# Pairing with a hydrophobic strand on a TNase-like protein

A strand rich in nonpolar residues poses a double problem for a binder: its backbone needs hydrogen-bond partners, while its side chains need cover from water. The site considered here, on a TNase-like domain-containing protein from Gemmataceae, adds a third demand, since charged residues flank the strand.

The target sequence is: MIPLLYVFALCTAIDGDTLRCGDERVRLARIDSVERGQPGFQEAKDAMRLMIEGKEVRCYVRKREKYGRLLGECGTAETPSLSDAMLDRGLAEPYRGKP

The starting design, a 77-residue minibinder, is: NKNGRTKMLVEPDGNVTMVISEKAFKELKKFAKKNGIKFKARKDGDAVIVEFDKLSKKEIELLEKKFKELAAKDFSQ

The predicted pose of the binder on its target:
């Protein structure tokens, strides 16, 4: 299946692996970031915010999850893969799929 | 947050949907007419939903560049 391209003008970070882009939430499918309440949560969230704030965010979306969240991968002109950037900084781990 | 709705959806078949402010729509309309790009539009609250049918790759590139300009103006105000 070919993913759909969403181009967002305004996004904020919910945490290190989830963006809020207007009325959409976008989950970065390839990574798991630090959970709320664990050491490093705010660092991961702040890193994501700094990469996306004030920038156009392009997301290739594979599907819409049951409760409306988009699942995909996103980037900006300066950071072509947000997931790779988080992995490279040690602020996220590769996602280990669930049934 | 009013400005957060601004987005552009590009489908594999060349269908494009743009959600923009009324102010940005006035500029988009002039741009589309100048470039011979047809569209349908409707208001949805404080936004305008603009739909383009089966655009070429060149037309999509033009629209994405214009979308970047329009979005930058909305967020700088």
């Amino acid at each position: 299946m070919i993913p759909l391209l969403y181009v967002f003008a305004l996004c904020t970070a919910i945490d290190g692996d989830t963006l809020r882009c207007g009325d959409e939430r976008v989950r970065l499918a390839r990574i798991d970031s630090v959970e709320r309440g664990q050491p490093g949560f705010q660092e991961a969230k702040d890193a994501m915010r700094l990469m996306i704030e004030g920038k156009e965010v392009r997301c290739y979306v594979r599907k819409r999850e049951k409760y409306g969240r988009l699942l995909g991968e996103c980037g900006t002109a300066e950071t072509p893969s947000l997931s790779d950037a988080m992995l490279d900084r040690g602020l996220a781990e590769p996602y280990r799929g669930k049934p | 947050n009013k400005n957060g709705r601004t987005k552009m959806l590009v489908e594999p078949d060349g269908n494009v949907t743009m959600v923009i402010s009324e102010k940005a729509f006035k500029e988009l309309k002039k741009f589309a007419k100048k470039n011979g790009i047809k569209f349908k539009a409707r208001k949805d609250g404080d936004a305008v939903i603009v739909e383009f049918d089966k655009l070429s790759k060149k037309e999509i590139e033009l629209l994405e560049k214009k979308f970047k300009e329009l979005a930058a103006k909305d967020f700088s105000q």

The structures and binding outcomes that follow are computational estimates, and none has been measured.

The binder's first strand runs alongside target Leu4 to Phe8, while its second helix reaches target Val7, Ala9, Leu10, Glu56 and Arg58. Each trial mutates the incumbent, the best binder so far, which is replaced only when a variant surpasses it.

## The paired strand and the helix beside it

Trial 1 is p.Lys7Leu/p.Val10Glu/p.Glu64Lys. Binder Lys7 rests on target Phe8 and forms salt bridges with Asp23 and Glu24, binder Val10 pairs with and packs against target Leu5, and binder Glu64 bridges to target Arg58 near Glu56. The change seems to hurt predicted binding, and the starting design stays. No reliable pose emerges; placing a charge beside target Leu5 is one possible cause.

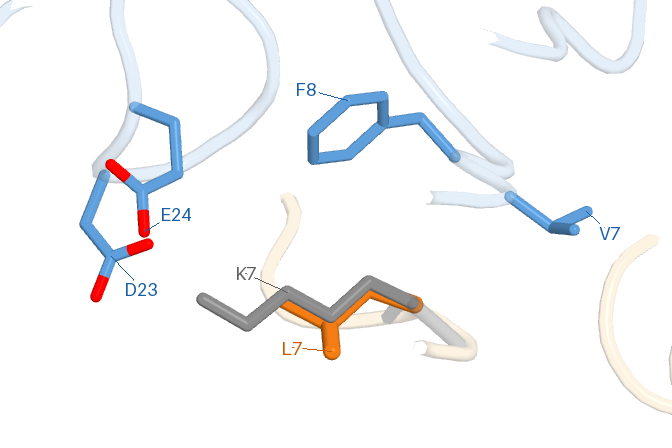
The p.Lys7Leu mutation near target Phe8, Asp23 and Glu24, with the old side chain gray, the new one orange and target residues blue. Dashes in these pictures mark polar contacts in a single prediction; a bond that most other predictions lack is treated as absent in the text.

Trial 2, p.Glu64Leu, replaces only the helix glutamate lying between the target's attractive Arg58 and repulsive Glu56. In this variant the predicted interaction is strengthened, and it becomes the incumbent. Leu64 just grazes target Val7 and Arg58, and binder Lys68 loses its packing on target Glu56. Removing a repulsion and putting hydrocarbon near Val7 may outweigh the lost salt bridge.

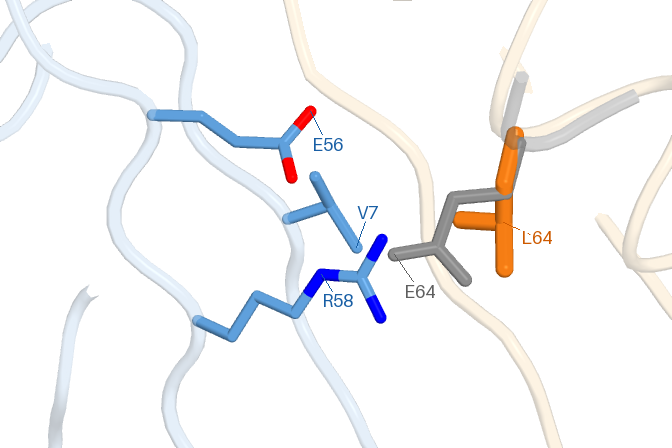
The p.Glu64Leu mutation with target Val7, Glu56 and Arg58.

Trial 3 is p.Arg5Ala/p.Thr17Lys/p.Leu64Lys. Binder Arg5, in a loop, and Thr17, on the second strand, have no stable contact, while Leu64 brushes target Val7 and Arg58. The predicted result is a large loss relative to the incumbent. The complex cannot be placed with confidence. Lys64 might repel target Arg58, but its effect is not isolated.

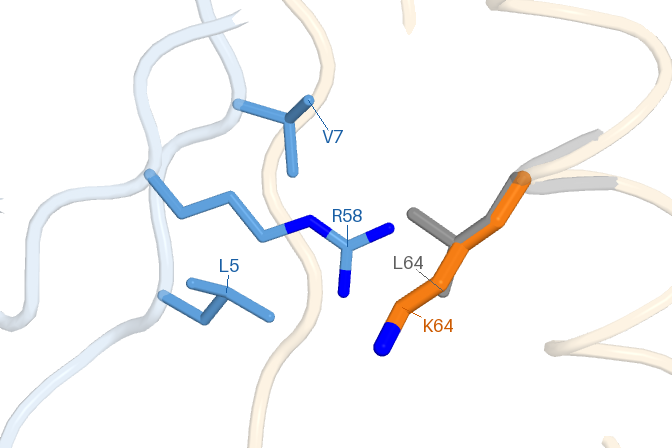
The p.Leu64Lys mutation with target Leu5, Val7 and Arg58.

Trial 4 evaluates p.Phe67Leu, at a helix residue that packs against target Val7. The resulting design is a looser predicted binder than the incumbent. Its pose is uncertain, and the smaller leucine may fill the space between helix and strand less well.

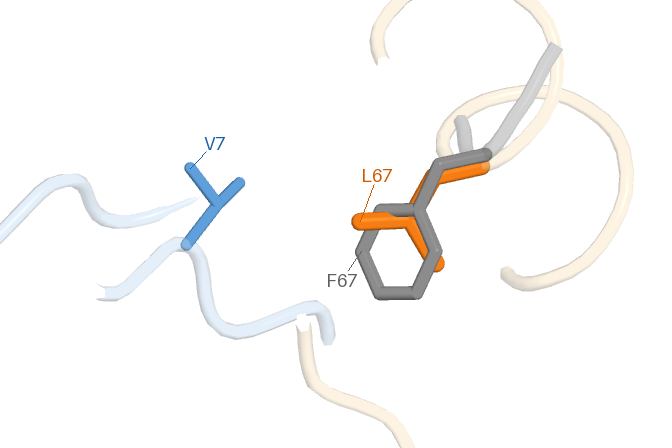
The p.Phe67Leu mutation beside target Val7.

Trial 5 is p.Lys7Phe/p.Leu9Tyr/p.Leu64Lys. It alters the lysine on target Phe8, Asp23 and Glu24, the strand leucine on target Leu4 and Tyr6, and the helix leucine near target Val7. These changes seem to hurt predicted binding badly. Without a dependable pose, crowding by the new rings cannot be distinguished from the effect of the charge at 64.

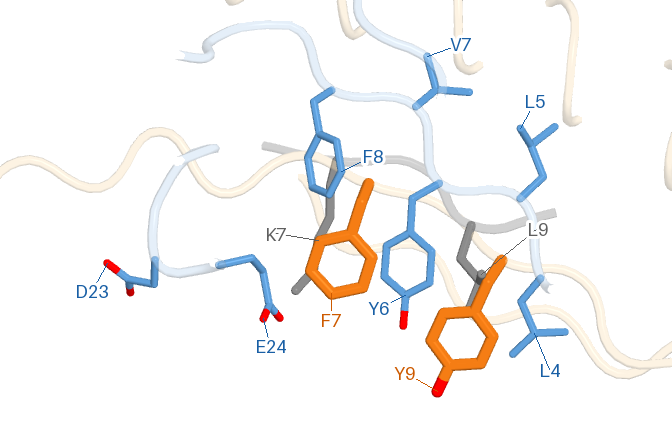
The p.Lys7Phe/p.Leu9Tyr mutations with target Leu4, Tyr6 and Phe8.

Trial 6, p.Ala71Lys, changes a helix residue in faint contact with target Ala9. In this variant the modelled interaction is weakened. No clear binding mode results, perhaps because a long, charged side chain fits poorly in this nonpolar spot.

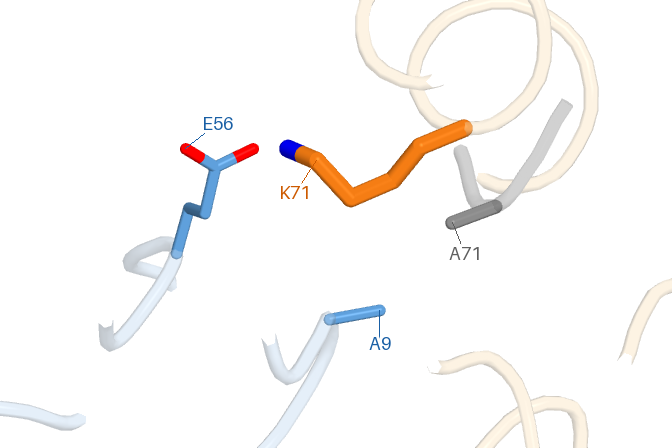
The p.Ala71Lys mutation with target Ala9 and Glu56.

## Side chains along the strand and helix

Trial 7 examines p.Met8Arg, where the binder backbone hydrogen-bonds to target Val7. The computed result is a large loss against the incumbent, with no trustworthy pose. Arginine could make the same backbone bond, so that contact does not explain the loss; the methionine may support the binder's own fold.

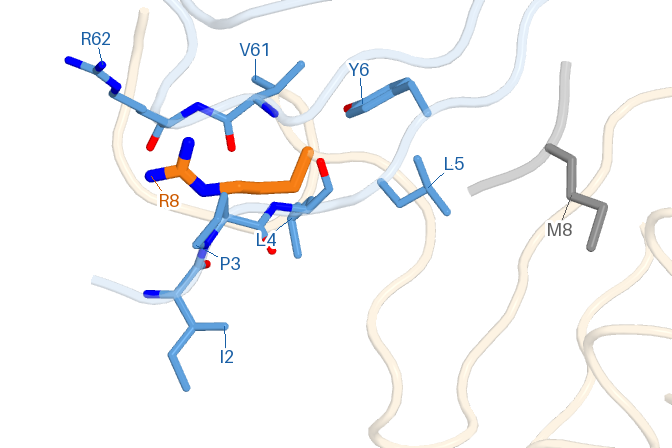
The p.Met8Arg mutation with target Leu4, Leu5 and Tyr6.

Trial 8 evaluates p.Val10Tyr, at the residue that meets target Leu5 through both backbone and side chain. This design is a much looser predicted binder. Its placement is unresolved, and the ring is plausibly too bulky for the space beside Leu5.

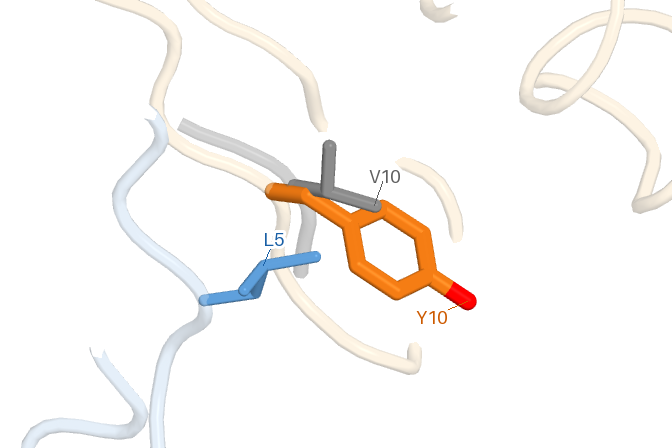
The p.Val10Tyr mutation beside target Leu5.

Trial 9, p.Phe67Val, returns to the helix residue on target Val7. The change seems to hurt greatly in the prediction and leaves no convincing pose. Valine is smaller than leucine and less suited to a helix, either of which could explain its steeper loss.

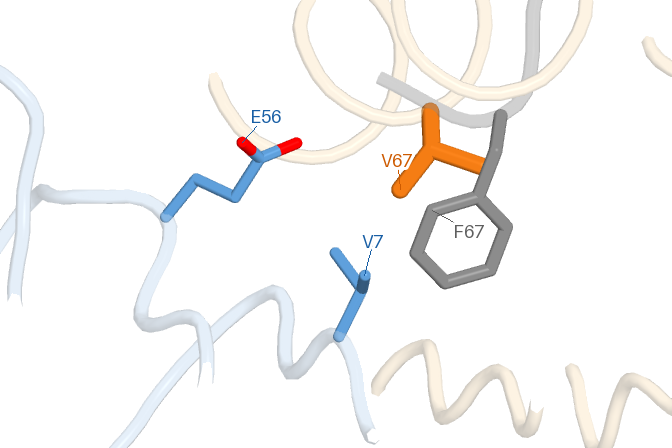
The p.Phe67Val mutation with target Val7 and Glu56.

Trial 10 is p.Lys7Tyr/p.Phe67Pro/p.Lys68Glu. Binder Lys7 touches target Phe8, Asp23 and Glu24, binder Phe67 covers target Val7, and binder Lys68 skims target Glu56. In this variant the predicted interaction is greatly weakened, and no firm pose is found. Proline may disrupt the helix and Glu68 may repel Glu56, so little is learned about Tyr7.

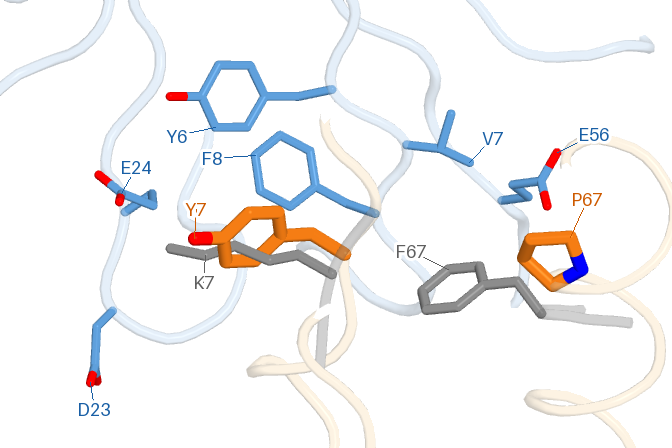
The p.Lys7Tyr/p.Phe67Pro mutations with target Tyr6, Val7 and Phe8.

Trial 11 examines p.Val10Ala/p.Glu11Leu/p.Phe75Arg. The old residues lie against target Leu5, Leu4, and Ala9 with Leu10, respectively. The predicted result falls far below the incumbent, without a reliable pose. Shrinking position 10 and charging position 75 could each strip away nonpolar contact.

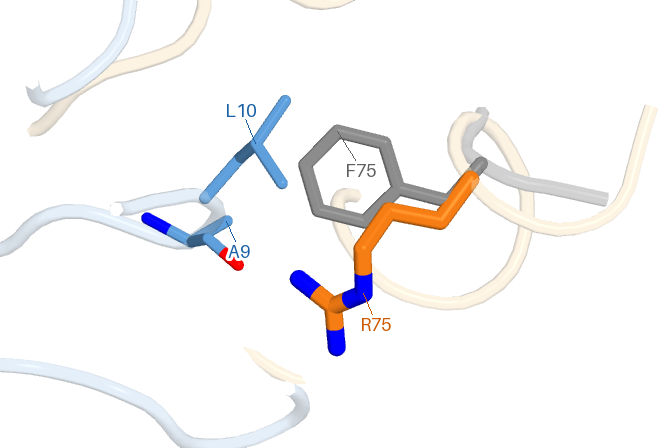
The p.Phe75Arg mutation with target Ala9 and Leu10.

Trial 12 evaluates p.Met8Asp/p.Val10Glu/p.Leu64Lys, at the strand residues paired with target Val7 and Leu5 and the helix residue near target Val7 and Arg58. The design is expected to bind much more loosely. It has no settled pose, plausibly because charges here are costly to bury.

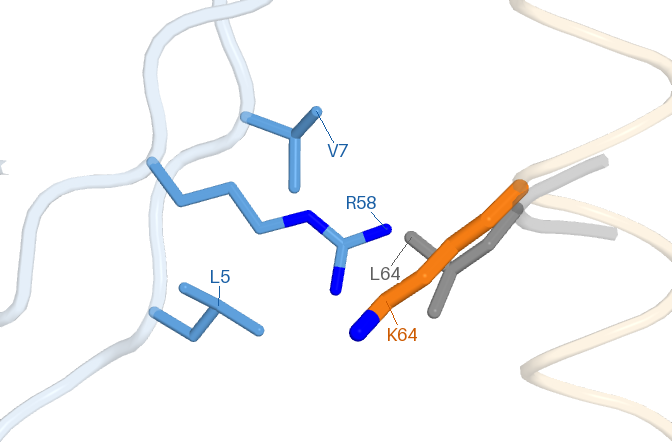
The p.Leu64Lys mutation with target Leu5, Val7 and Arg58.

## The rim and the loops flanking the strand

Trial 13, p.Lys68Asn, changes the helix lysine that lightly touches target Glu56. The mutation seems to hurt predicted binding, although Asn68 now packs against Glu56. Closer contact apparently fails to replace the attraction of a positive charge.

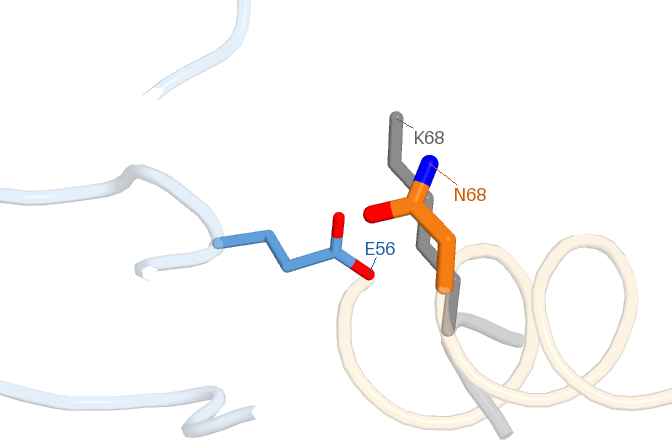
The p.Lys68Asn mutation beside target Glu56.

Trial 14, p.Pro12Glu, alters the loop residue resting on target Ile2 and Leu4. In this variant the computed interaction is sharply weakened, and the pose becomes uncertain. Glutamate probably gives up both proline's nonpolar surface and its restraint on the loop.

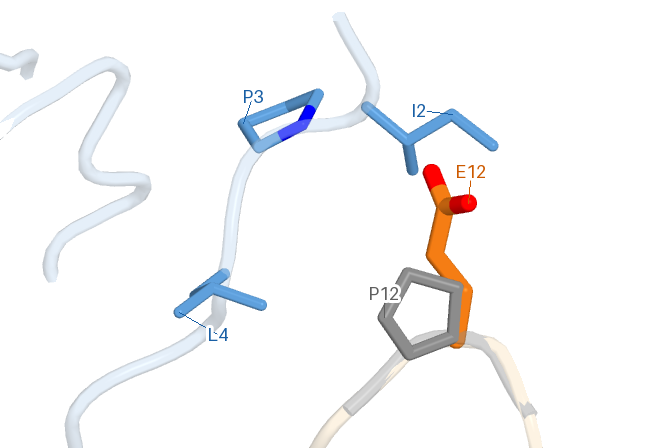
The p.Pro12Glu mutation with target Ile2, Pro3 and Leu4.

Trial 15 examines p.Lys7Phe/p.Pro12Glu/p.Leu64Lys, whose old residues meet the target's Phe8 and acidic pair, its Ile2 and Leu4, and its Val7 and Arg58, respectively. The predicted result is a large loss, with no credible pose. Glu12 does similar damage alone, so Phe7 cannot be judged.

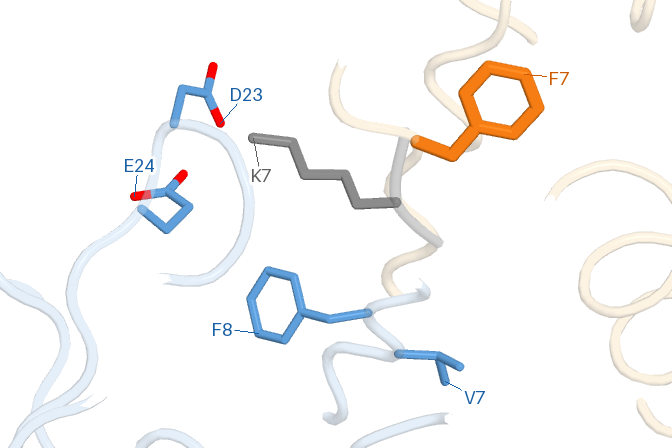
The p.Lys7Phe mutation with target Phe8, Asp23 and Glu24.

Trial 16 evaluates p.Gly4Asn, at a loop residue that grazes target Gly22 and Asp23. The design is a tighter predicted binder and becomes the incumbent, carrying Leu64 with it. Asn4 lightly touches target Leu10 and Gly22. It may add some surface, though such faint contacts hardly explain the gain.

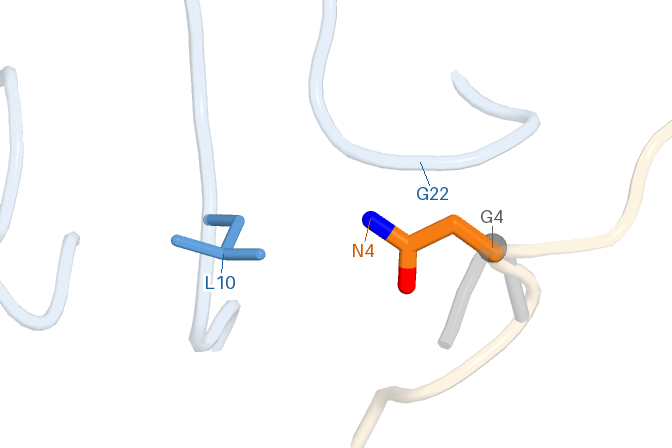
The p.Gly4Asn mutation with target Leu10 and Gly22.

## The strand and its neighbouring contacts

Trial 17, p.Lys7Leu, replaces the lysine that packs on target Phe8 and bridges to Asp23 and Glu24. The change seems to help predicted binding and joins the incumbent. Leu7 keeps the Phe8 contact without the salt bridges, suggesting that nonpolar cover is worth more here than ion pairs. The loss in trial 1 therefore probably came from the accompanying mutations.

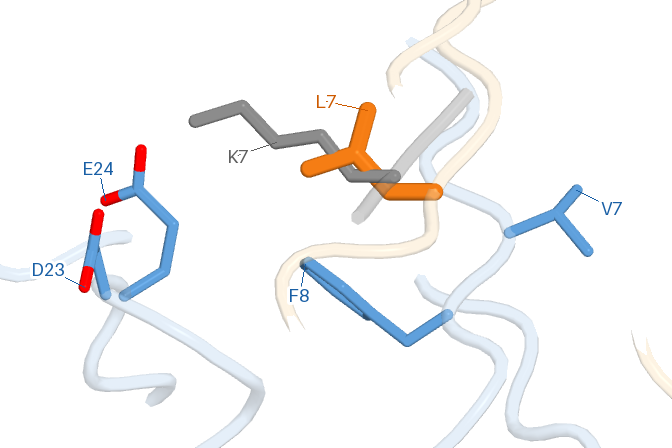
The p.Lys7Leu mutation with target Phe8, Asp23 and Glu24.

Trial 18 is p.Asn4Ser/p.Val10Gln/p.Pro12Glu. Binder Asn4 by now packs against target Leu10, binder Val10 against target Leu5, and binder Pro12 against target Ile2 and Leu4. In this variant the predicted interaction is greatly weakened, leaving no dependable pose. Glu12 may suffice to explain this, and a polar Gln10 could add to the cost.

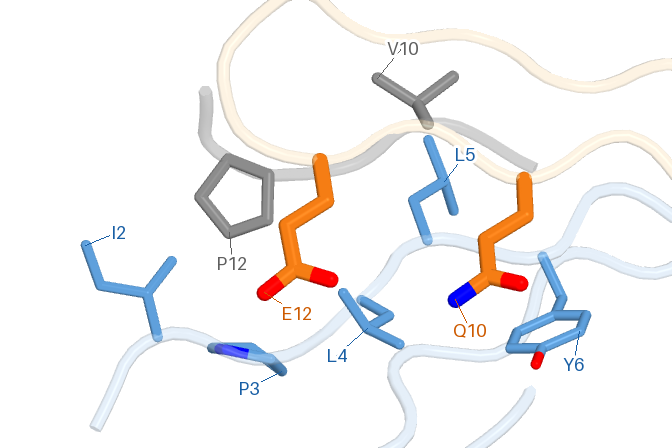
The p.Val10Gln/p.Pro12Glu mutations with target Ile2, Leu4 and Leu5.

Trial 19 examines p.Leu7Tyr/p.Val10Ile/p.Lys68Arg. Binder Leu7 lies on target Phe8, binder Val10 pairs with target Leu5, and binder Lys68 brushes target Glu56. The predicted result is a large gain, making this the incumbent. Tyr7 packs against both target Tyr6 and Phe8, and Ile10 preserves the backbone bond and packing with Leu5. Arg68 packs against Glu56 and forms a salt bridge with it, despite approaching the target's like-charged Arg58. Binder Leu64 now packs on target Val7, while binder Phe67 loses that contact. Broader aromatic contact, a fuller branched side chain and the ion pair may all contribute, but none is isolated.

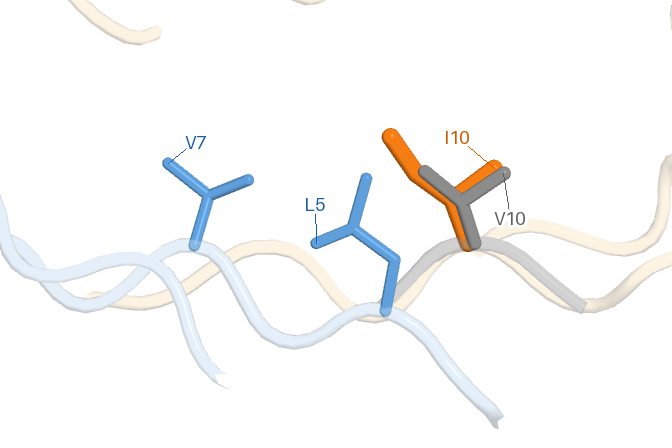
The p.Val10Ile mutation with target Leu5 and Val7.

## The assembled interface

The best design overall is that of trial 19, which differs from the start by p.Gly4Asn/p.Lys7Tyr/p.Val10Ile/p.Glu64Leu/p.Lys68Arg. It is predicted to bind far better than the starting design, with a confidently modelled interface.

Its sequence is: NKNNRTYMLIEPDGNVTMVISEKAFKELKKFAKKNGIKFKARKDGDAVIVEFDKLSKKEIELLLKKFRELAAKDFSQ

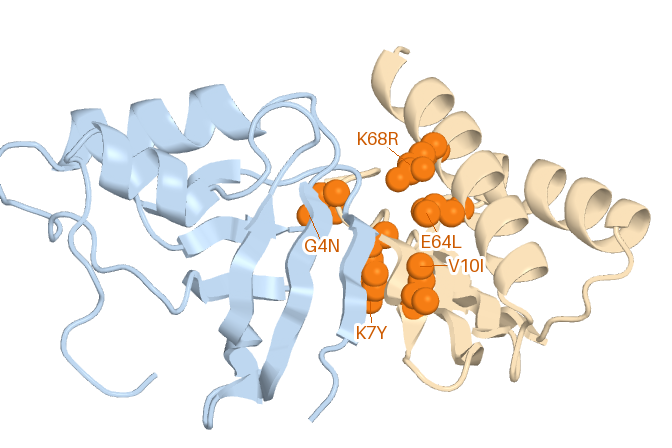
The whole final complex, with the target pale blue, the binder pale orange and side chains that differ from the start as orange spheres.

The predictions favor a binder whose backbone at Thr6, Met8 and Ile10 pairs with target Ala9, Val7 and Leu5, with largely nonpolar side chains around that seam. Binder position 7 suits leucine or, in combination, tyrosine against target Phe8, and position 10 suits valine or isoleucine against target Leu5. Binder Leu9 covers target Leu4 and Tyr6, Pro12 meets target Ile2, Leu64 covers target Val7, and Phe75 covers target Ala9 and Leu10.

Polar groups are favored at the rim, where binder Asn4 meets target Leu10 and Gly22, binder Arg5 bridges to target Asp23, and a positive residue at 68 faces target Glu56. The single mutations argue against arginine at 8, tyrosine at 10, glutamate at 12, lysine at 71, asparagine at 68 and smaller replacements for Phe67. Lysine at 64 appears only in losing combinations, so it remains suspect rather than individually tested. At positions 7 and 64, the predictions favor giving up a salt bridge for a nonpolar side chain.